User: The target is very-short-patch-repair endonuclease.

Target sequence: MLSKKLIYQMRSELLSHITDAEIATGNNCARLGYKVIYQQPITTGRKLYFADIYLPDIKTIVECDGGYHFTAKQRRKDGNRSAGIWRLGYHVVRLSNHDARDINKVKAKIDMILRKARGRR

Starting minibinder: SKEELKKLKKEMQAFMKAHRKAAKEAKEQVRKENGDSKKLLKMVDKIFGKIFLKAKAAFLDAYEAVEAAL

Predicted starting complex, target first:
């Protein structure tokens, strides 16, 4: 298991490189009334990752998709990670950088994922 | 200006050096505390990869903005 000290150090490095898209997303989520945590460490069994934005009130992760870092392999891996996170009870919302700046699109995506979760009960 | 572009490149080079050192030190700490765990070392590599990509994106945005002002 990675030490808490190392996890904190890595979180600090991630926060020092926060993007405009992450700030816009967090601001829009806050305007919608959610508490916002940036770069939340999440352990999914044997894996650790840092969620760009975490909304603890609804246990929802919001990830900003920059686009140019994706390959077909990375998109497949991101889907597998989301399924593992979903099993732990987290909801996952993915936003393009463009959509993250539109509060109505942010709200619609969050509402859609929460509605799907209720329908699965 | 062209001097701003040179400064940005120098800052990115300094970051890359510090980043490589920090990644090496993080892996050494994993080995000290957990032995040669390929799984934990891969986790560290993944996170430092994300840090690098975020920094590179910020650098490219700054570089393009300065270049466009020329």
């Amino acid at each position: 298991m990675l030490s808490k000290k190392l996890i904190y150090q890595m979180r600090s490095e991630l926060l020092s490189h926060i993007t405009d898209a992450e700030i816009a997303t967090g601001n829009n989520c806050a305007r919608l009334g959610y508490k916002v945590i940036y770069q939340q460490p999440i352990t999914t069994g044997r894996k650790l990752y840092f969620a760009d934005i975490y909304l603890p009130d609804i246990k929802t992760i919001v990830e900003c998709d920059g686009g140019y870092h994706f390959t077909a392999k990375q998109r497949r891996k991101d889907g597998n990670r989301s399924a593992g996170i979903w099993r732990l009870g987290y909801h996952v919302v993915r936003l393009s950088n463009h959509d993250a700046r539109d509060i109505n699109k942010v709200k619609a995506k969050i509402d859609m994922i929460l509605r799907k979760a209720r329908g699965r009960r | 200006s062209k001097e701003e572009l040179k400064k940005l490149k120098k800052e990115m080079q300094a970051f890359m050096k510090a980043h490589r050192k920090a990644a090496k030190e993080a892996k050494e700490q994993v080995r000290k505390e957990n032995g040669d765990s390929k799984k934990l070392l891969k986790m560290v590599d993944k996170i430092f990869g994300k840090i690098f990509l975020k920094a590179k994106a910020a650098f490219l945005d700054a570089y393009e903005a300065v270049e466009a002002a020329l």

Reply: All structures and binding effects described here are computed predictions, not measurements.

User: What does Lys39Asp do to the binder?

Reply: Predicted binding is stronger. Lys39, in the binder's second helix, puts a positive charge beside the target's Arg46, and aspartate replaces that likely repulsion with a salt bridge. Binder Met43 also gains packing against target Leu48, and binder Lys50 a hydrogen bond to target Gln39. This candidate becomes the template, the design on which further substitutions are made.

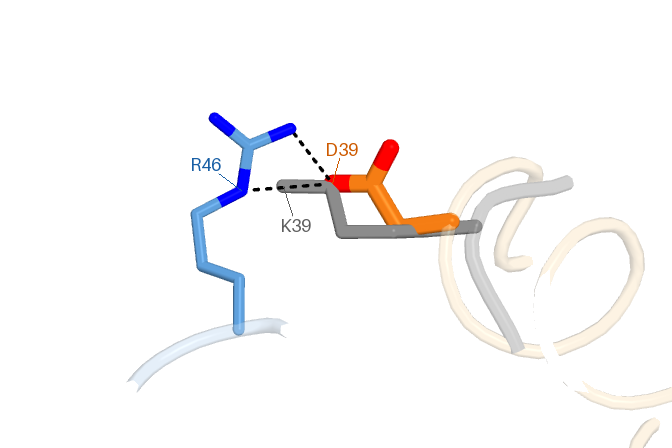
Lys39Asp beside target Arg46, with the old side chain in gray, the new one in orange and the target in blue. Here and below, any dashes link polar atoms that lie close in one sampled model; the text counts only contacts that most of the models share.

User: What about Met43Leu, Val44Met and Ala55Gly together?

Reply: The calculation strongly disfavors them. In the template, Met43 lies against the target's Leu2, Lys47 and Leu48, Val44 against its Leu2, and Ala55 against its His17. The candidate has no reliable docked arrangement, so its contacts cannot be read and no single substitution can be blamed.

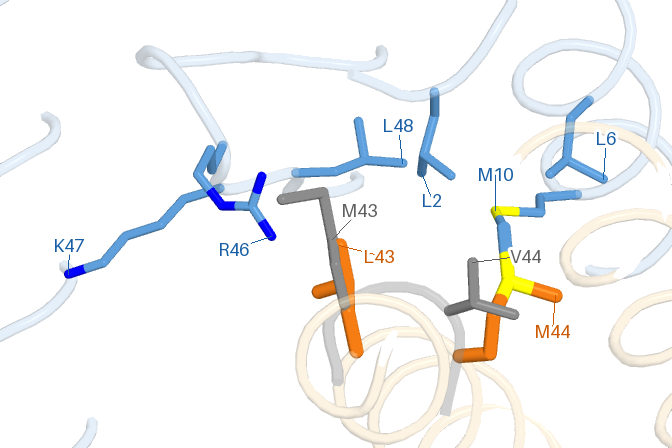
Met43Leu and Val44Met with target Leu2, Leu6, Met10, Arg46, Lys47 and Leu48.

User: And Met43Leu with Ala55Leu?

Reply: Predicted binding is much weaker, again without a dependable pose. Branched leucine may fit poorly where flexible methionine lies, or it may crowd target His17 at binder position 55. Met43Leu is common to this candidate and the previous one, but position 55 changes in both too.

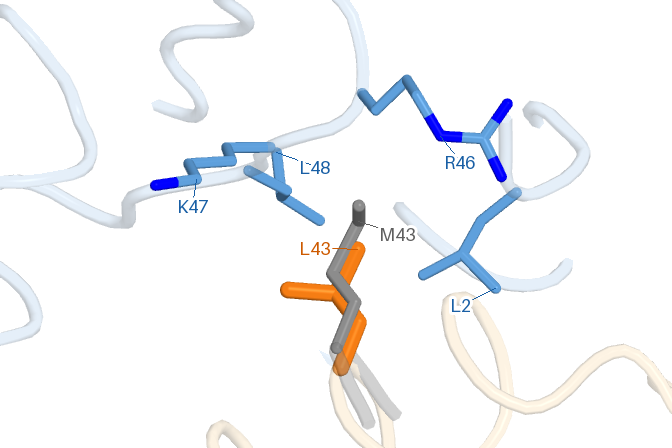
Met43Leu with target Leu2, Arg46, Lys47 and Leu48.

User: How does Ala55Val fare alone?

Reply: It is predicted to be deleterious. Alanine sits against the target's His17, whereas the larger valine only grazes it. Binder Glu33 gains a hydrogen bond to target Ser3, but binder Met43 loses target Leu48, and binder Lys50 loses target Leu14 and Gln39. A branched side chain here probably disturbs how the helix seats, so alanine stays.

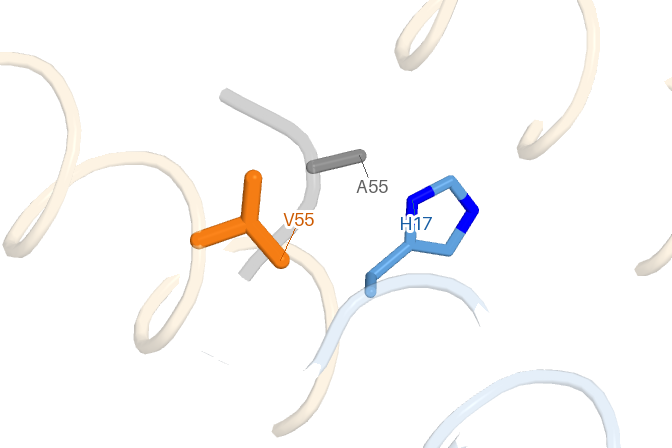
Ala55Val beside target His17.

User: What happens with Leu53Val and Lys54Asn?

Reply: This candidate is predicted to bind more weakly. Either residue at binder position 53 packs against the target's Tyr68. Lys54, however, runs along target Leu14 and His17, hydrogen bonds to the His17 backbone and forms a salt bridge with Glu22, while the short, neutral asparagine only brushes that area. This is the likelier cause, though the pair does not isolate it.

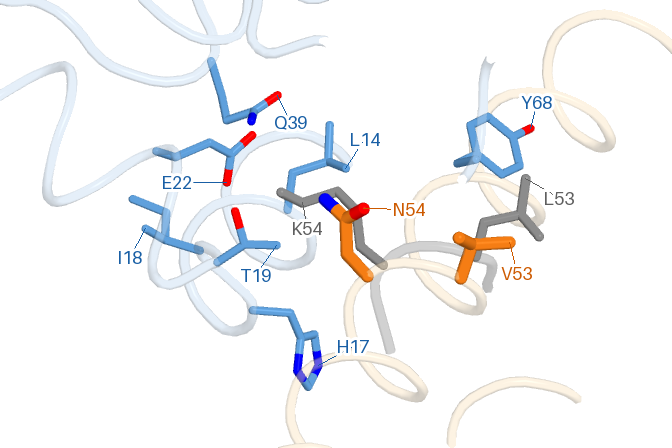
Lys54Asn and Leu53Val with target Leu14, His17, Glu22 and Tyr68.

User: How about Phe15Leu, Glu33Gln and Ile47Lys?

Reply: The calculation disfavors the combination. The binder adopts a different pose, in which none of the new residues keeps a stable contact. In the template, Phe15 in the first helix rests on target His17, Glu33 skims target Ser3, and Ile47 fills a hydrophobic patch of target Met10, Leu48 and Phe50. A charge on that patch could plausibly displace the binder.

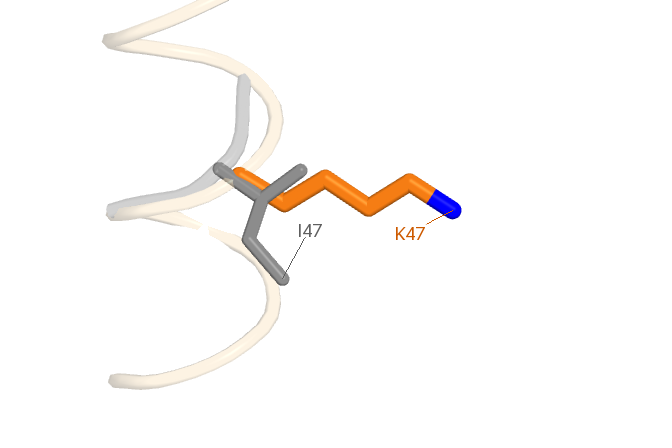
Ile47Lys, with the old binder laid onto the new pose and no target residue close enough to draw.

User: What is the effect of Val44Phe?

Reply: It is predicted to be strongly deleterious. Valine packs against the target's Leu2, but with phenylalanine no trustworthy complex emerges. The ring is presumably too bulky for that space.

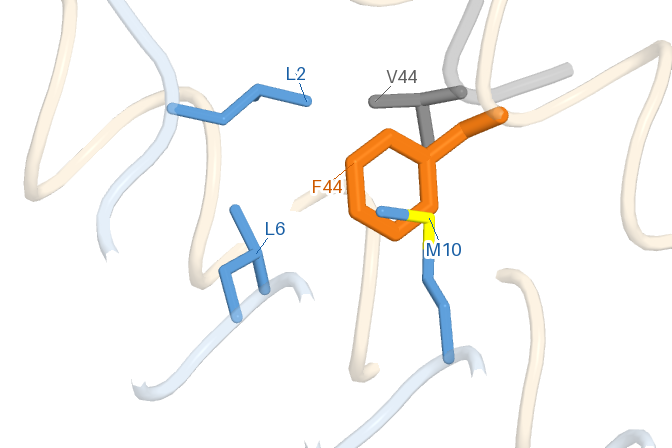
Val44Phe with target Leu2, Leu6 and Met10.

User: And Leu40Tyr?

Reply: That is predicted to be neutral. Tyrosine keeps leucine's packing on the target's Met1 and Leu2 and adds a hydrogen bond to the Met1 backbone. Binder Glu33 also bonds to target Ser3, and binder Met43 reaches target Arg46. The extra contacts bring no clear advantage, and the template keeps leucine.

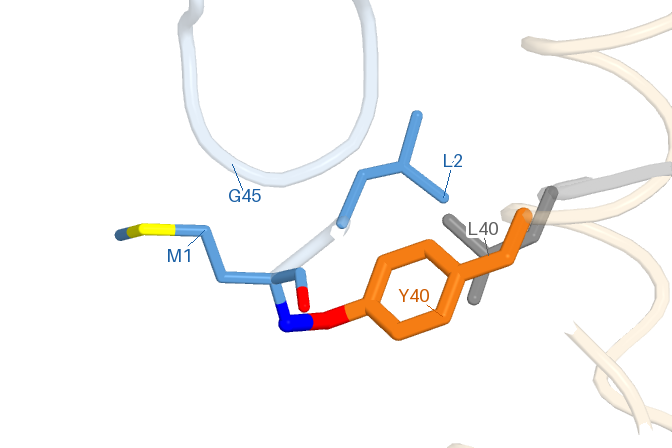
Leu40Tyr with target Met1, Leu2 and Gly45.

User: What does Asp39Glu change?

Reply: Predicted binding is essentially unchanged, although the longer glutamate has no lasting contact in place of aspartate's salt bridge to target Arg46. This suggests that removing lysine's positive charge matters more than the bridge itself. Asp39 is retained.

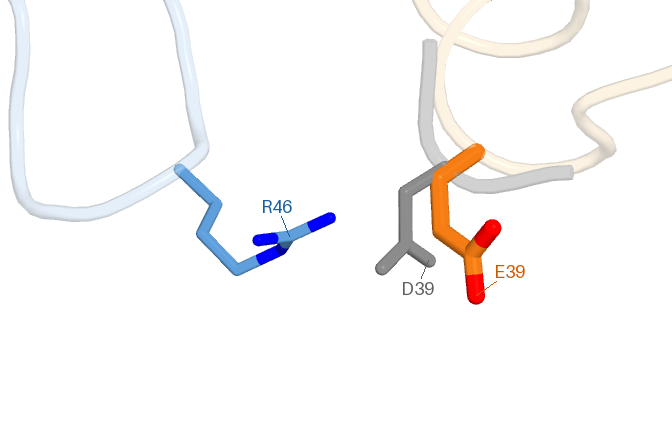
Asp39Glu beside target Arg46.

User: How do Val30Glu, Asp39Leu and Ile47Ala perform together?

Reply: Predicted binding is weaker. Val30 hardly reaches the target's Leu2 and Leu6, while glutamate packs on both and hydrogen bonds to Ser3. But Leu39 trades the salt bridge with target Arg46 for simple packing, and Ala47 keeps target Met10 while giving up Leu48 and Phe50. Binder Phe15 also leaves target His17. The losses seem to outweigh the gains, with the individual shares unresolved.

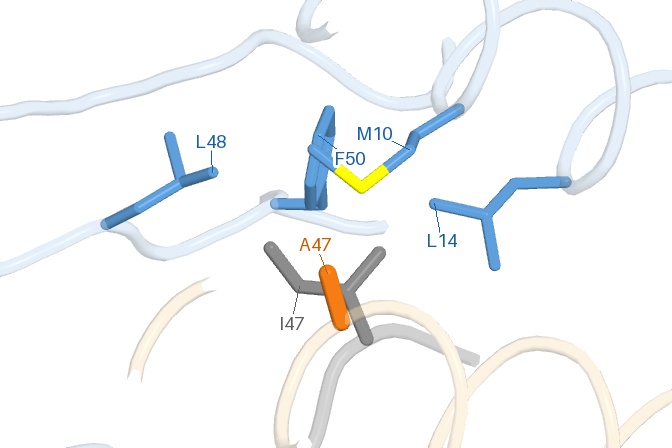
Ile47Ala with target Met10, Leu14, Leu48 and Phe50.

User: What about Glu33Lys with Met43Gln?

Reply: The candidate is predicted to bind more tightly. Binder position 33 only skims target Ser3, before and after. Gln43 replaces methionine's packing with hydrogen bonds to the backbone of target Arg46 and Leu48. Glutamine has similar reach, and its amide suits exposed loop backbone, making it the more plausible contributor. Both substitutions enter the template.

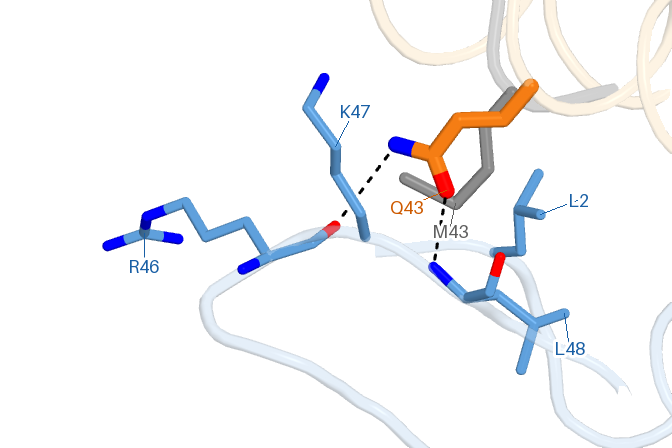
Met43Gln with target Leu2, Arg46, Lys47 and Leu48.

User: And Phe15Tyr with Val44Met?

Reply: The calculation strongly disfavors this pair. Tyr15 keeps the packing on target His17 and adds a hydrogen bond to it, while Met44 presses against target Leu2 and Leu6, which valine only grazes in this template. These contacts do not explain the result, although every enlargement of Val44 so far accompanies much weaker predicted binding.

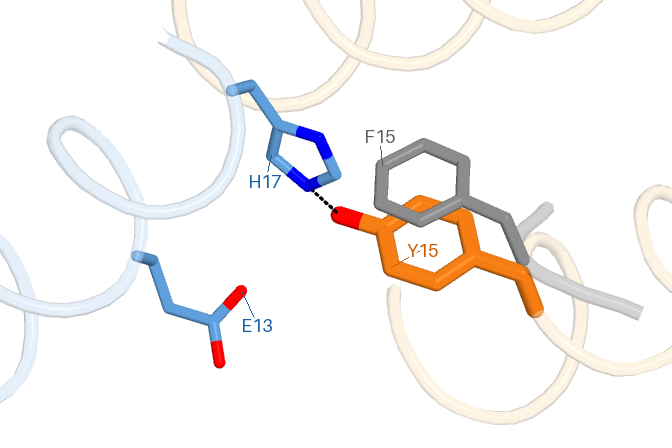
Phe15Tyr with target Glu13 and His17.

User: What do Phe15Pro and Lys54Arg do?

Reply: Together they are predicted to be deleterious. Proline gives up the contact with target His17 and may distort the binder's first helix. Arg54 keeps lysine's links to target His17 and Glu22 and adds a salt bridge to Asp52, but loses Leu14. Binder His19 gains hydrogen bonds to target Glu13 and His17, while binder Lys50 loses its bond to target Gln39. Arginine's own effect cannot be separated from proline's.

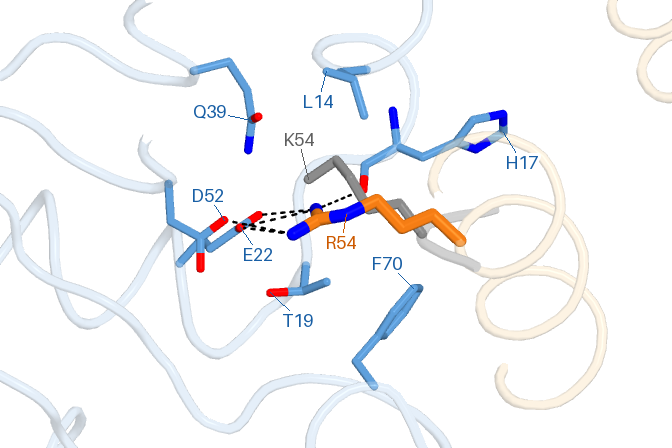
Lys54Arg with target Leu14, His17, Glu22 and Asp52.

User: How about Ile47Thr, Phe48Tyr and Leu53Ala?

Reply: This combination is predicted to be beneficial. Thr47 lets go of target Leu48 but still covers Met10 and Phe50. Tyr48 keeps phenylalanine's contact with target Met10 and extends to Glu13, adding packing and a hydrogen bond. Ala53 gives up only a marginal touch on target Tyr68.

Binder Gln43 now packs on target Leu2 and Leu48, losing its bond to the Leu48 backbone, and binder Asp39 regains its salt bridge to target Arg46, which is missing from the preceding template. Tyrosine's hydroxyl is an appealing explanation, but nothing isolates it. This candidate becomes the template.

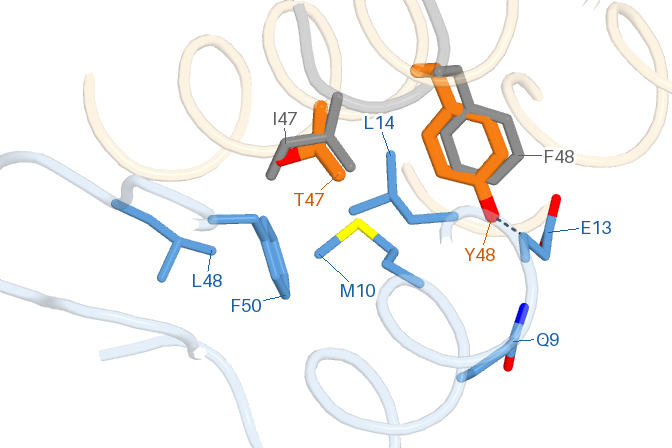
Ile47Thr and Phe48Tyr with target Met10, Glu13, Leu48 and Phe50.

User: What happens with Lys46Asp and Asp61Glu?

Reply: Predicted binding stays about the same. Binder Lys46 only brushes target Tyr49, and aspartate makes no consistent contact. Binder Asp61 skims target Gly67, whereas glutamate comes near the like-charged target Asp20. Both positions appear peripheral, and neither substitution is kept.

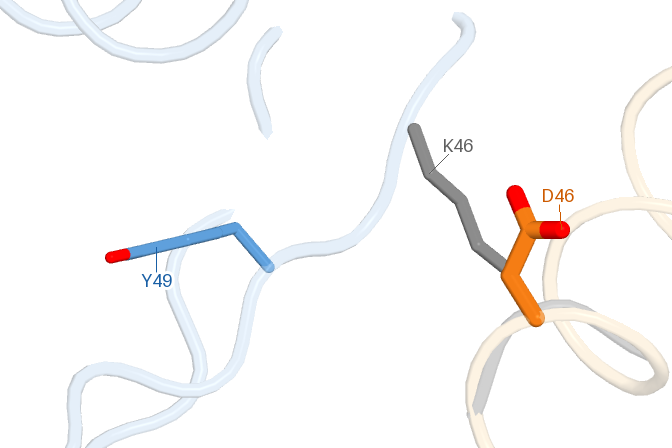
Lys46Asp beside target Tyr49.

User: And Ile51Leu?

Reply: The candidate is predicted to bind much more weakly. Leucine packs on the target's Glu13 and Leu14, as isoleucine does, and also reaches His17, so no lost contact accounts for this. The two side chains are isomers, which suggests that exact shape matters against this target helix.

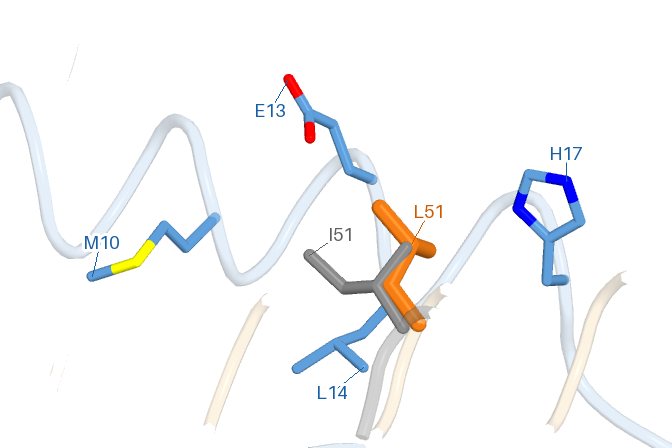
Ile51Leu with target Met10, Glu13, Leu14 and His17.

User: What about Lys54Gln with Ala55His?

Reply: They are predicted to be strongly deleterious. Gln54 packs on target His17 and Thr19, but loses Leu14 and the His17 backbone bond, and has only a hydrogen bond to Glu22 in place of the salt bridge. His55 packs and hydrogen bonds with target His17, yet farther along the helix binder Gln43 loses its packing on target Leu48, and binder Val44 on target Leu2. Lost charge and added bulk may both contribute.

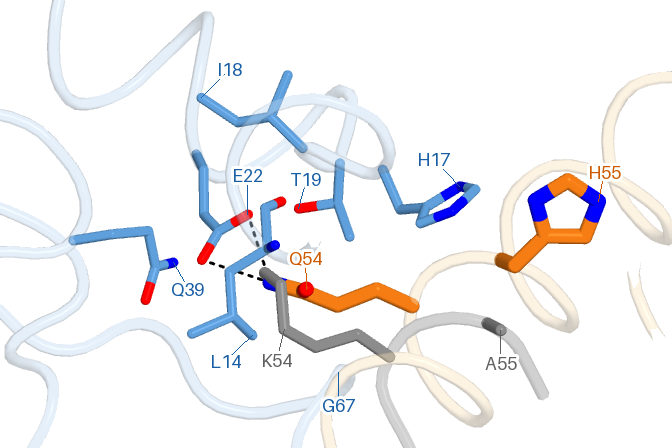
Lys54Gln and Ala55His with target Leu14, His17, Thr19 and Glu22.

User: What does Gly49Ala do?

Reply: It is predicted to be neutral. Neither residue holds a contact with the target, and alanine's usual advantage in a helix brings no evident gain. Glycine stays.

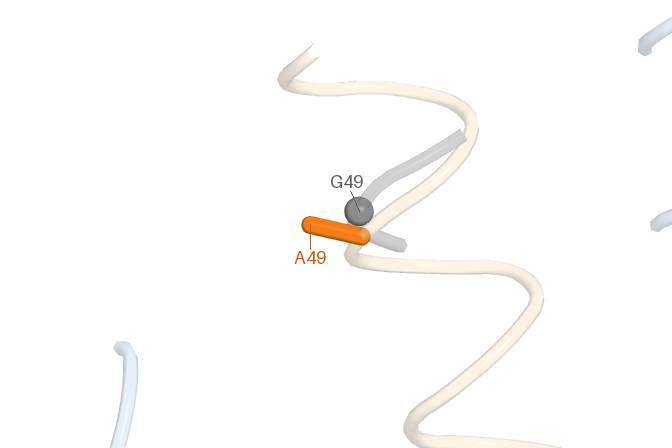
Gly49Ala, with no target residue close enough to draw.

User: And Lys33Ala with Leu60Arg?

Reply: Predicted binding is weaker. Ala33 loses only a faint touch on target Ser3, and binder position 60 has no stable target contact with either side chain. The contacts leave this unexplained, and the template is unchanged.

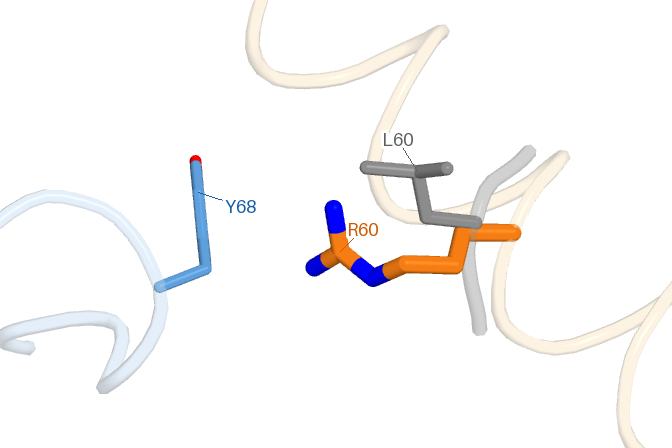
Leu60Arg near target Tyr68.

User: Which design is best overall?

Reply: It is the template carrying Glu33Lys, Lys39Asp, Met43Gln, Ile47Thr, Phe48Tyr and Leu53Ala. Its interface is modelled with confidence, and its predicted binding is much stronger than the starting binder's.

Final sequence: SKEELKKLKKEMQAFMKAHRKAAKEAKEQVRKKNGDSKDLLKQVDKTYGKIFAKAKAAFLDAYEAVEAAL

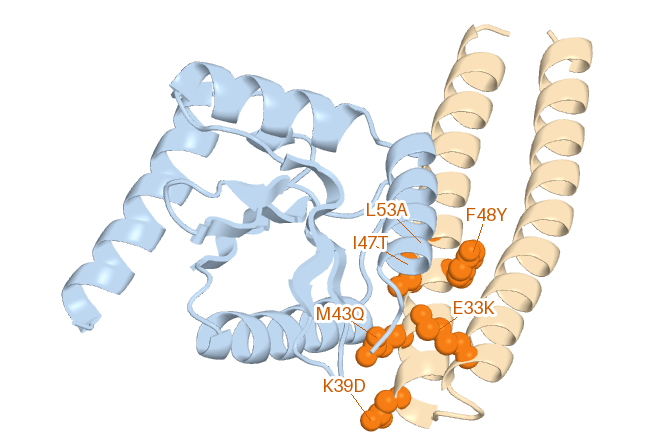
The final complex, with the target in pale blue, the binder in pale orange and side chains that differ from the start as orange spheres.

User: What does this target want from a binder?

Reply: The predictions favor a closely fitted second helix that carries most of the interface. At one end, they favor an acidic residue at binder position 39 near target Arg46, and Gln43 bonding to the backbone of target Gly45 and Arg46. Leucine or tyrosine at binder position 40 and a compact Val44 cover the target's N-terminal residues.

In the middle, the best design sets Thr47 on target Met10 and Phe50, Tyr48 on target Met10 and Glu13, and Ile51 on target Glu13 and Leu14. Long, positive Lys50 and Lys54 lie across target Leu14 and pair with target Asp52 and Glu22, respectively. Binder Phe15 and a small Ala55 flank target His17.

The calculation disfavors lysine at binder position 39, phenylalanine at 44, leucine at 51 and valine at 55. Combined substitutions also caution, less directly, against lysine or alanine at 47, a neutral residue at 54 and replacing Phe15. Overall, the predictions favor matching shape and charge over simply adding contacts.